Mutations in an antibody Fv against pyroglutamyl peptidase I

Our target was peptidase C15 pyroglutamyl peptidase I from Cyanobacteriota: MTAKILLTSFDTWLPHQKSNSSDDLLAKISQIESLPDSLTFLRKLPVDFQRAPNLAIAEINQLQPDTIICCGMAESRQKLTVESCACCDSDILKTAVNLEPLVADLGATEISHEAGKFVCEALYYAVLKHICDSQIAAKCIFVHVPILTPDNADKIVADFLLVMRRLTLAANK

Here is the starting antibody, numbered sequentially along each chain: VH: QVQLVQSGAEVKKPGASVKVSCKAFGYTFTDHAIHWVRQAPGQGLEWVGWINPKSGKTNYAQKFQGRVTMTRDTSISTAYMELSRLRSDDTAVYYCARGFRFKPGLAIWGQGTMVTVSS VL: DIQMTQSPSSVSASVGDRVTIACRASESIEHALNWYQQRPGKAPQLLIYAAFFLESGVPSRFSGSGSGTDFTLTINSLQPEDFATYYCQQSRRDPETFGGGTKLEIK

Backbone model:
């Protein structure tokens, strides 16, 4: 019996954007033949404060994943950043995942405590609230993905795979 | 229809307190924070703070810390802002405002309450 | 506290003109910038949230752009009802500070 993993990414929202780095990452992950895990991709979520949460929650309810990793683009950041909490309308929700061991010894990954007050944080908040209110046993993190370049892409992918594996091993307990 | 309806104008003397009410209609009161924003005559908008009606948690701008108290009564869907030790420069229109869950911005505003502080 | 600076403080324009209003944050607020319109004697009304998104019912002649510290509100083909005061507001962190306002006047 394999853990069910849901990965999400965002679409572009401005005309000049060629792609969204969160989806660029998931595209690269989807091409890896050696991953035996049961992965479900919910790719190119609309950058919309209401539609993105609704779509993600519907997929969570149907799939019943053990692990949820939501990904969004962070144009101004240089590393993968794993978000400790989401704040929406003066309410703060924290992931139940212990992030320090999750990112330990990763050179291209760090923890962030401010998710940016945009659609990404709204999605994260909505998913955390839903799994709490519905008493779902799933683990959820949000990962901000920097713009992928030839120089950083391999390191970012390697770090993301290790984060995903560490999360899956913790879920087997 | 979603709306916020505020209490009427107040005239106060320096040193007094004022308590402005903000009654919510057309939505679940505890689902959204209530922000308070003031505007002195001929001046810009100044953020005072917010209250989370579900928890009662508040956060105030430093300028008002120690003089402002925000409360609510969930049984009547009403938020309150009380400002103490009033000064003449507290003369302003006081607005309550609300956003939507999961999106930023203050989309719904009360009509405003004029508070005049004069000797 | 994050300071919000609007420029210009006032602008005179004619119906049909294109007007651009700037807002600068003292530190990065990423996309957490909202725009409001206030007509004399009225409460402010939300125009744009999260730098780009038009609030329901706002005419398409309004648009927002920017990220980080520098933001703009653009009004294309100015209409008589657009003569008002415009405020930016950051919502990245408390206190959720407003800019000083830009009064748009008929030339």
């Amino acid at each position: 019996m394999t853990a069910k993993i849901l990965l999400t990414s965002f679409d572009t929202w401005l005309p000049h954007q060629k792609s969204n780095s969160s989806d660029d990452l998931l595209a690269k992950i989807s091409q890896i033949e050696s991953l035996p895990d049961s992965l479900t991709f919910l790719r190119k979520l609309p950058v919309d404060f209401q539609r993105a949460p609704n779509l993600a929650i519907a997929e969570i309810n149907q799939l019943q994943p053990d692990t949820i990793i939501c990904c969004g683009m962070a144009e101004s950041r240089q590393k993968l950043t794993v978000e400790s909490c989401a704040c929406c309308d003066s309410d703060i929700l924290k992931t139940a995942v212990n992030l320090e061991p999750l990112v330990a010894d990763l050179g291209a990954t760090e923890i962030s405590h401010e998710a940016g007050k945009f659609v990404c944080e709204a999605l994260y908040y909505a998913v955390l609230k839903h799994i709490c209110d519905s008493q779902i046993a799933a683990k959820c993190i949000f990962v901000h993905v920097p713009i992928l370049t030839p120089d950083n892409a391999d390191k970012i992918v390697a770090d993301f795979l290790l984060v995903m594996r560490r999360l899956t091993l913790a879920a087997n307990k | 229809q979603v709306q916020l309806v505020q209490s009427g104008a107040e005239v106060k003397k320096p040193g007094a307190s004022v308590k402005v009410s903000c009654k919510a209609f057309g939505y679940t009161f505890t689902d959204h924070a209530i922000h308070w924003v003031r505007q002195a005559p001929g001046q810009g908008l100044e953020w005072v703070g917010w209250i989370n009606p579900k928890s009662g948690k508040t956060n105030y701008a430093q300028k008002f810390q120690g003089r402002v108290t925000m409360t609510r009564d969930t049984s009547i869907s009403t938020a309150y802002m009380e400002l103490s030790r009033l000064r003449s420069d507290d003369t302003a229109v006081y607005y309550c405002a609300r956003g939507f869950r999961f999106k930023p911005g203050l989309a719904i505003w009360g009509q405003g309450t004029m508070v005049t502080v004069s000797s | 506290d994050i300071q919000m600076t609007q420029s210009p403080s006032s602008v005179s324009a004619s119906v049909g003109d294109r007007v651009t209003i700037a807002c600068r944050a003292s530190e990065s607020i990423e996309h957490a910038l909202n725009w409001y319109q206030q007509r004399p004697g009225k409460a402010p009304q939300l125009l744009i949230y999260a730098a780009f998104f038009l609030e329901s019912g706002v005419p398409s002649r309004f648009s927002g752009s920017g990220s980080g510290t520098d933001f703009t509100l653009t009004i294309n083909s100015l209409q008589p009802e657009d003569f008002a005061t415009y405020y930016c507001q950051q919502s990245r962190r408390d206190p959720e500070t407003f800019g000083g306002g830009t009064k748009l006047e008929i030339k």

Every structure and binding effect that follows was predicted by computation, not measured.

1. We began with light-chain E96→Y in CDR-L3, where the glutamate had no lasting contact with the target. This mutation yielded a binder predicted to be tighter than the starting design, and it became the baseline. The tyrosine made no lasting contact either, and light-chain F52 lost touch with target L14, so the contacts did not explain the gain.

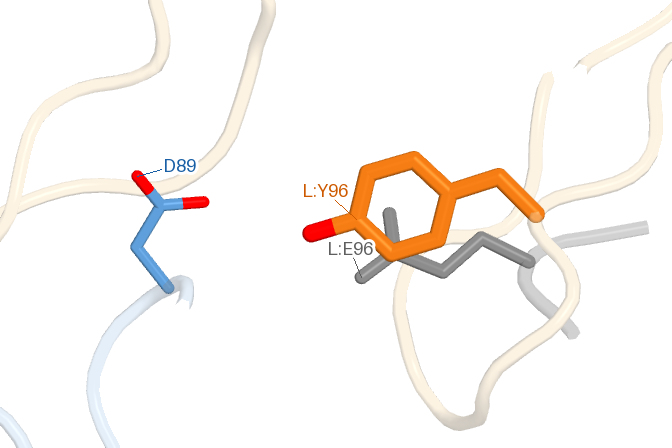
Light-chain E96→Y is shown with target D89, with the old side chain gray, the new one orange and the target blue. Here and below, any dashes link polar atoms that lie close in one sampled model; the discussion ignores those that don't recur across predictions.

2. Heavy-chain A33→Y changed a CDR-H1 alanine that rested against target D89 and hydrogen-bonded to it through the backbone. In this variant, the modelled bond with the target was far weaker than in the baseline. No reliable binding pose emerged. A tyrosine ring was probably too bulky for so close an approach, and alanine stayed.

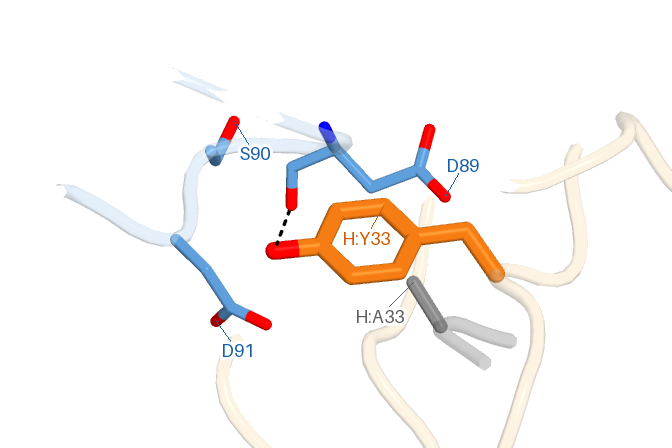
Heavy-chain A33→Y is shown with target D89, S90 and D91.

3. Heavy-chain W50→N replaced a CDR-H2 tryptophan lying against target S90. The prediction for this mutation was roughly affinity-neutral. The asparagine hydrogen-bonded to S90, so a polar contact may have made up for the lost ring packing. The baseline kept its tryptophan.

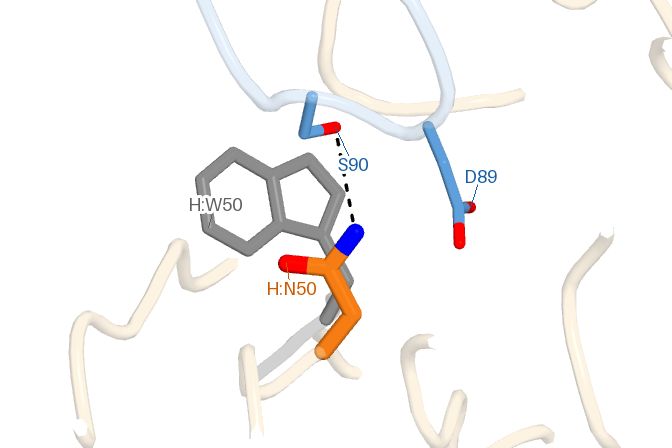
Heavy-chain W50→N appears with target D89 and S90.

4. Light-chain A50→L enlarged a CDR-L2 residue nestled against target F49 and F118. The complex was predicted to bind far less tightly than the baseline. The variant could not be placed with confidence and was dropped. Most likely, a methyl group fitted beside those rings where a branched side chain could not.

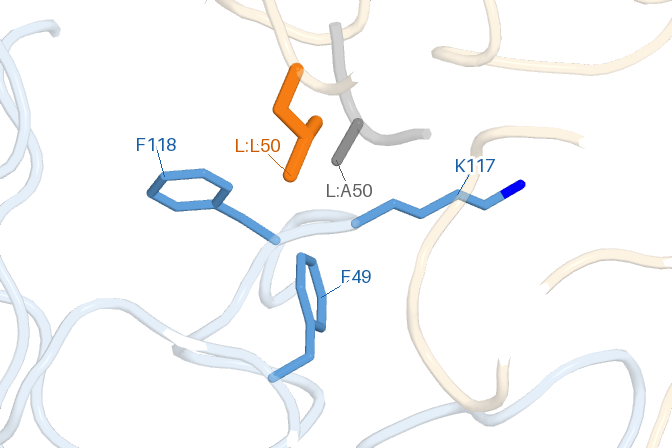
Light-chain A50→L is drawn with target F49, K117 and F118.

5. Light-chain Y49→M altered a framework tyrosine that also leaned on target F49. Applied to the baseline, it yielded a far looser binder in the prediction. The binding geometry was uncertain, but flexible methionine plausibly could not replace a flat ring against phenylalanine. Tyrosine was retained.

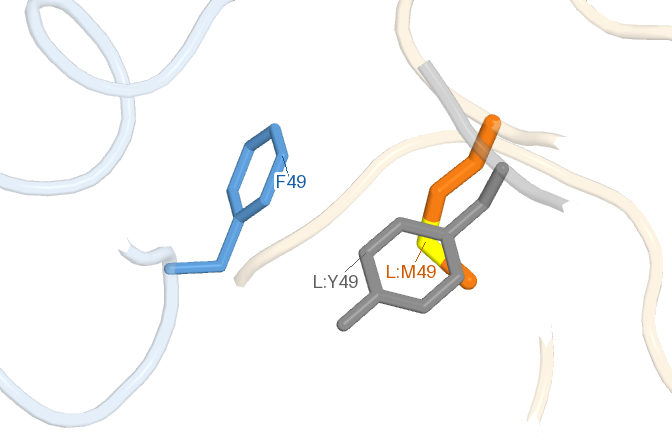
Light-chain Y49→M is shown with target F49.

6. Light-chain H31→Y exchanged a CDR-L1 histidine that touched target F118. Here the computed bond with the target was stronger than in the baseline, and the mutation was carried forward. Tyrosine kept F118, reached target W13 and hydrogen-bonded to target E75. Its larger ring probably covered this aromatic patch better, perhaps helped by its hydroxyl.

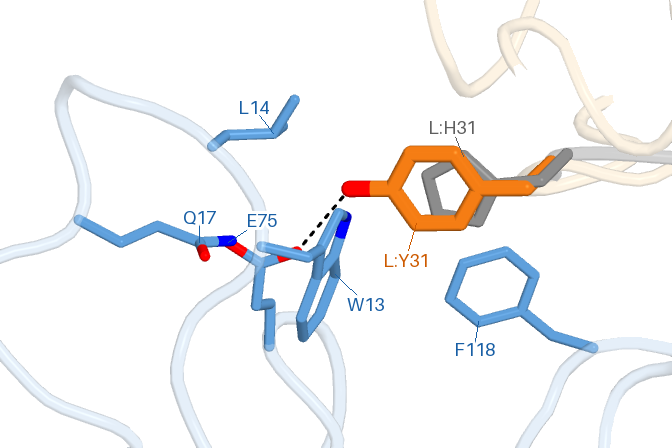
Light-chain H31→Y appears with target W13, E75 and F118.

7. Light-chain F53→L removed a CDR-L2 ring that lay across target V47, F49 and F118. The prediction marked it as affinity-reducing, so phenylalanine stayed. Leucine reached only F49, and a hydrogen bond gained between light-chain Y31 and target W13 apparently did not repay the lost hydrophobic coverage.

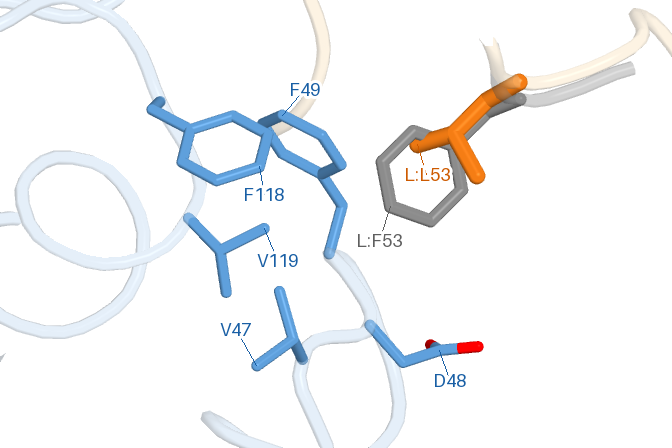
Light-chain F53→L is drawn with target V47, F49 and F118.

8. Heavy-chain P104→S replaced a CDR-H3 proline that sat against target F49. The modelled complex bound far less tightly than the baseline and was set aside. Serine merely grazed target K117, and heavy-chain K103 also lost F49, although heavy-chain F102 picked it up and heavy-chain R101 reached target C88. Proline may have supplied both a nonpolar surface and the stiffness that held the loop in shape.

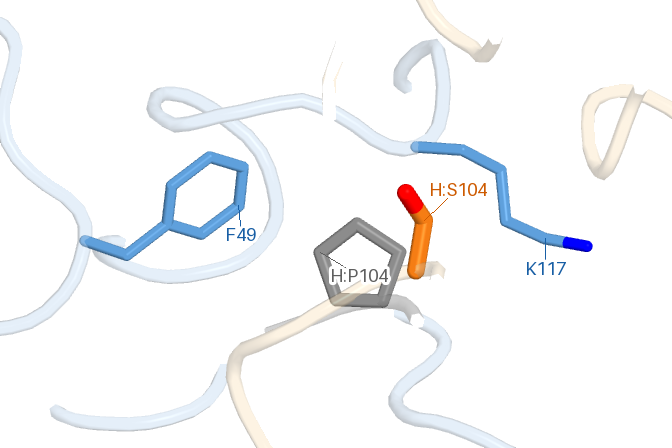
Heavy-chain P104→S is shown with target F49 and K117.

9. Heavy-chain F102→Y added a hydroxyl to a CDR-H3 ring that met Y125 on a target helix. This yielded a binder predicted to be about equivalent to the baseline. Tyrosine touched target Y125 and A126, suggesting that either ring could serve and the hydroxyl added little. Phenylalanine remained.

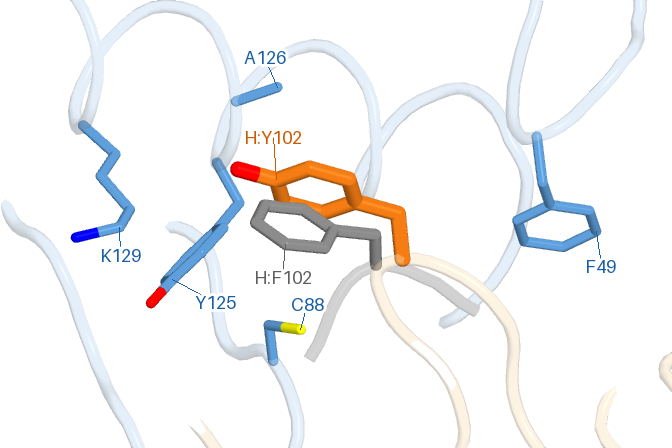
Heavy-chain F102→Y appears with target Y125, A126 and K129.

10. Light-chain R92→W replaced a CDR-L3 arginine that formed a salt bridge with target E114 and lay against target K117. In this variant, the predicted bond with the target was stronger, making it the new baseline. Tryptophan gave up the salt bridge and settled on target G116 and K117, while heavy-chain R101 gained target C88. A broad ring probably suited the exposed glycine backbone and the lysine's hydrocarbon stem.

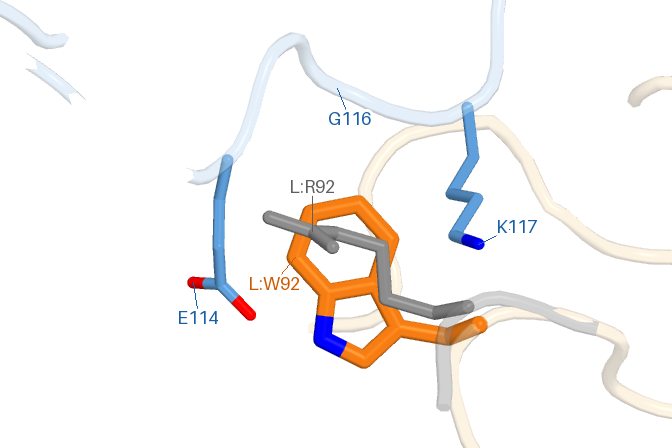
Light-chain R92→W is drawn with target E114, G116 and K117.

11. Next door, light-chain R93→K changed another arginine salt-bridged to target E114. The computed verdict was about affinity-neutral, and arginine stayed. Lysine held no stable target contact, and heavy-chain R101 slipped off target C88. The salt bridge thus seemed to contribute little, as is common for charge pairs exposed to water.

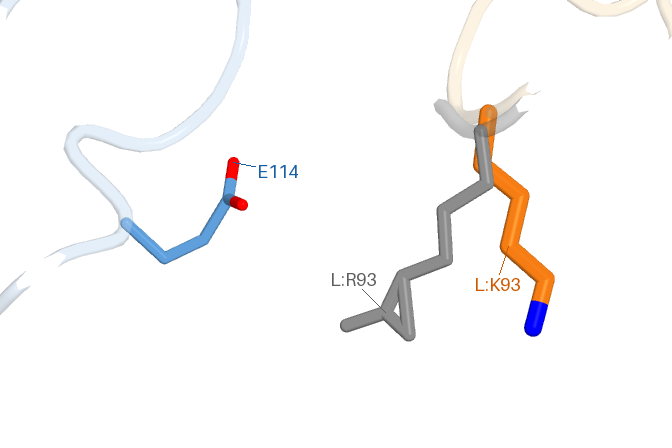
Light-chain R93→K is shown with target E114.

12. Light-chain A32→V enlarged a CDR-L1 alanine that only brushed target K117. The complex was expected to bind far less tightly than the baseline, so alanine was kept. Valine pressed against K117, and light-chain W92 gained a backbone hydrogen bond to it. Light-chain F52 traded target F118 for L14, heavy-chain R101 traded target C88 for K129, and heavy-chain F102 lost K129. The extra bulk may have nudged the whole interface out of register.

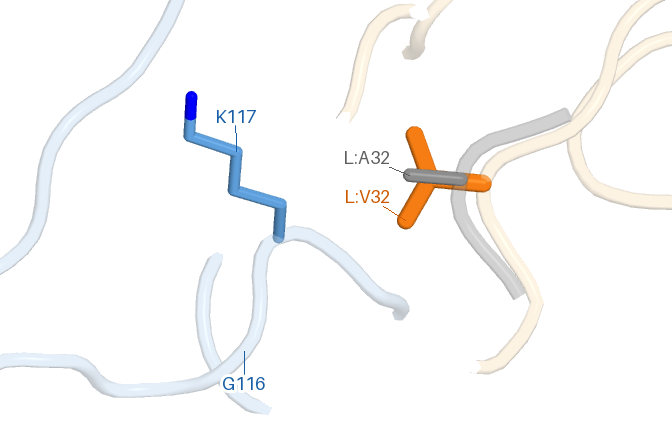
Light-chain A32→V appears with target G116 and K117.

13. Heavy-chain R101→L replaced a CDR-H3 arginine that touched target C88 and Y125, with its positive charge close to that of target K129. The mutation yielded a binder modelled as roughly equal to the baseline, and it was not adopted. Leucine lay against Y125 and K129, while heavy-chain F102 lost K129. Any relief from charge repulsion may have been offset by lost packing.

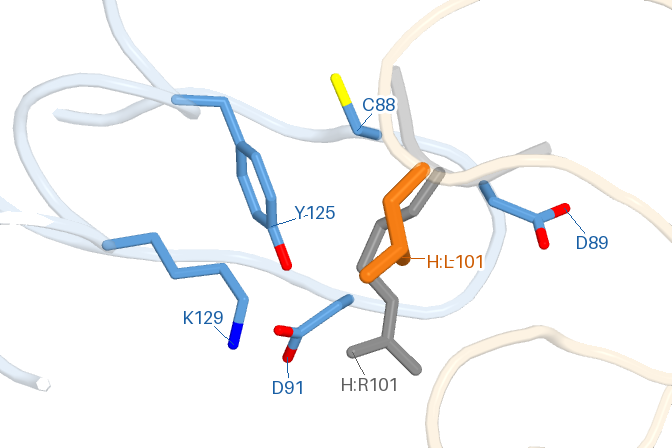
Heavy-chain R101→L is drawn with target C88, Y125 and K129.

14. Heavy-chain R101→V put a shorter residue in place of that same arginine beside target C88, Y125 and K129. The predicted bond was about as strong as in the baseline, which stood unchanged. Valine kept C88 and Y125, but heavy-chain F102 lost K129, and positively charged heavy-chain K54 came near it. Position 101 seemed tolerant, with no net benefit from removing its charge.

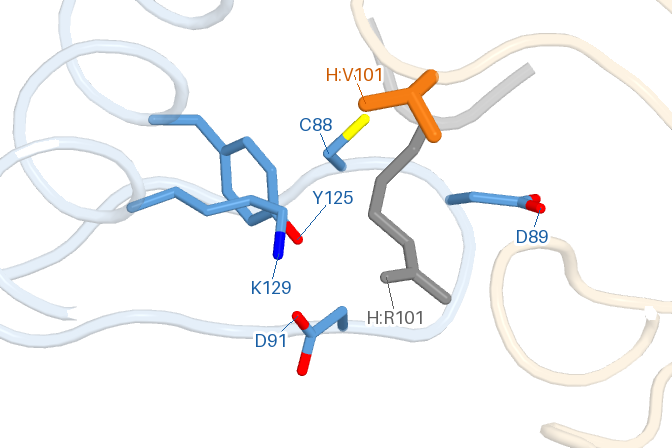
Heavy-chain R101→V is shown with target C88, Y125 and K129.

15. Light-chain Y31→W enlarged the CDR-L1 tyrosine, which in this baseline rested on target W13 and F118. The prediction classed it as affinity-reducing, and tyrosine stayed. Tryptophan touched the same residues, so the contacts alone did not account for the loss. Its larger ring may simply have fitted less well.

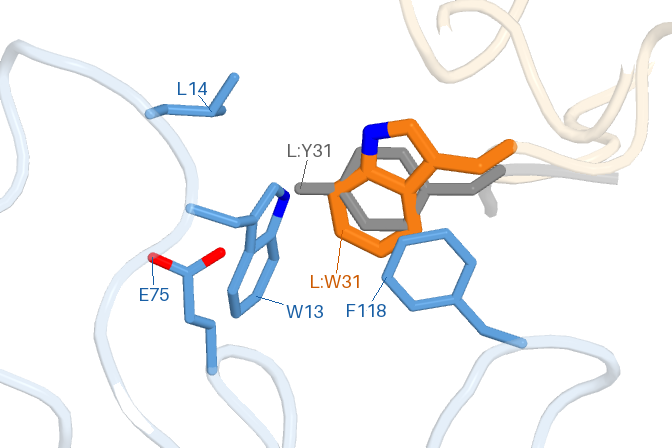
Light-chain Y31→W appears with target W13, E75 and F118.

16. Heavy-chain H32→N changed a CDR-H1 histidine in glancing contact with target D89. The modelled complex bound about as tightly as the baseline. Asparagine likewise only skimmed D89, while heavy-chain R101 lost target C88 and heavy-chain F102 lost target K129. These contacts appeared peripheral, and histidine was kept.

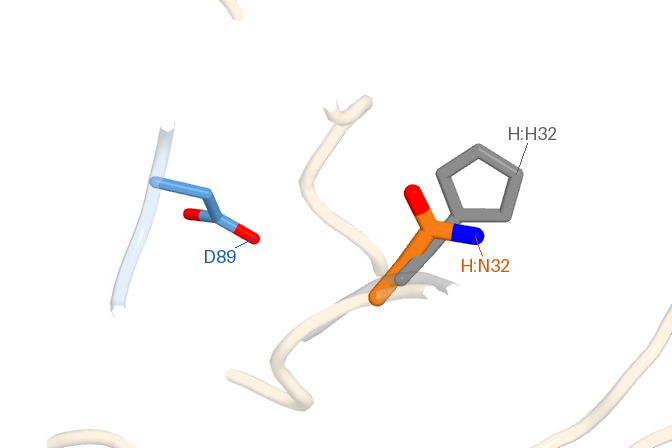
Heavy-chain H32→N is drawn with target D89.

17. Light-chain Y31→D put a short, acidic side chain in place of the ring against target W13 and F118. This yielded a far looser binder than the baseline in the prediction, and it was discarded. No dependable pose was found. Aspartate presumably lost the aromatic packing and brought a negative charge near target E75.

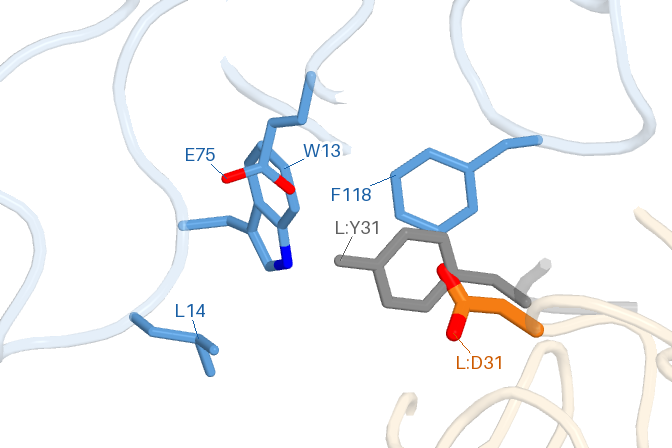
Light-chain Y31→D is shown with target W13, E75 and F118.

The best design overall carried light-chain H31→Y + R92→W + E96→Y, with the heavy chain unchanged. Its interface was modelled with confidence, and it was predicted to bind far better than the starting antibody.

Here is its sequence: VH: QVQLVQSGAEVKKPGASVKVSCKAFGYTFTDHAIHWVRQAPGQGLEWVGWINPKSGKTNYAQKFQGRVTMTRDTSISTAYMELSRLRSDDTAVYYCARGFRFKPGLAIWGQGTMVTVSS VL: DIQMTQSPSSVSASVGDRVTIACRASESIEYALNWYQQRPGKAPQLLIYAAFFLESGVPSRFSGSGSGTDFTLTINSLQPEDFATYYCQQSWRDPYTFGGGTKLEIK

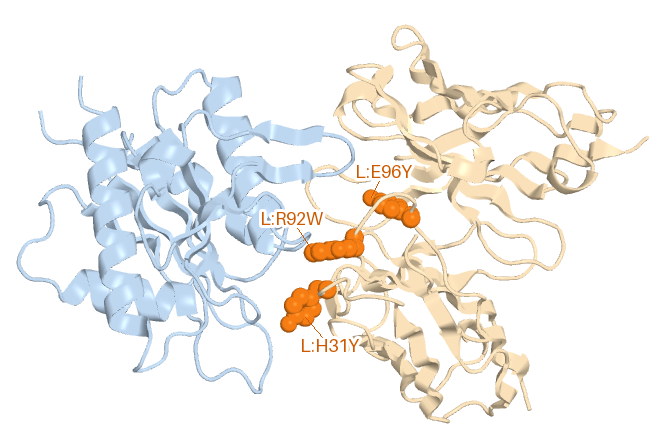
The whole final complex is shown with the target pale blue, the binder pale orange and the side chains that differ from the start as orange spheres.

So what did this target want? Above all, the predictions favored close packing around target F49, F118 and W13. That meant aromatic rings at light-chain Y49 and F53, a small residue at light-chain A50, proline at heavy-chain 104, and tyrosine rather than histidine, tryptophan or aspartate at light-chain 31. They also favored light-chain W92 against target G116 and K117 and, for unclear reasons, light-chain Y96.

Elsewhere the predictions were more permissive. Heavy-chain 102 accepted phenylalanine or tyrosine against target Y125, and heavy-chain 32, 50 and 101 tolerated the replacements tried. Neither salt bridge to target E114 seemed essential. The changes to avoid were added bulk at heavy-chain A33 or light-chain A32 and A50, and swapping the rings that faced the target's aromatic patch for flexible, small polar or acidic side chains.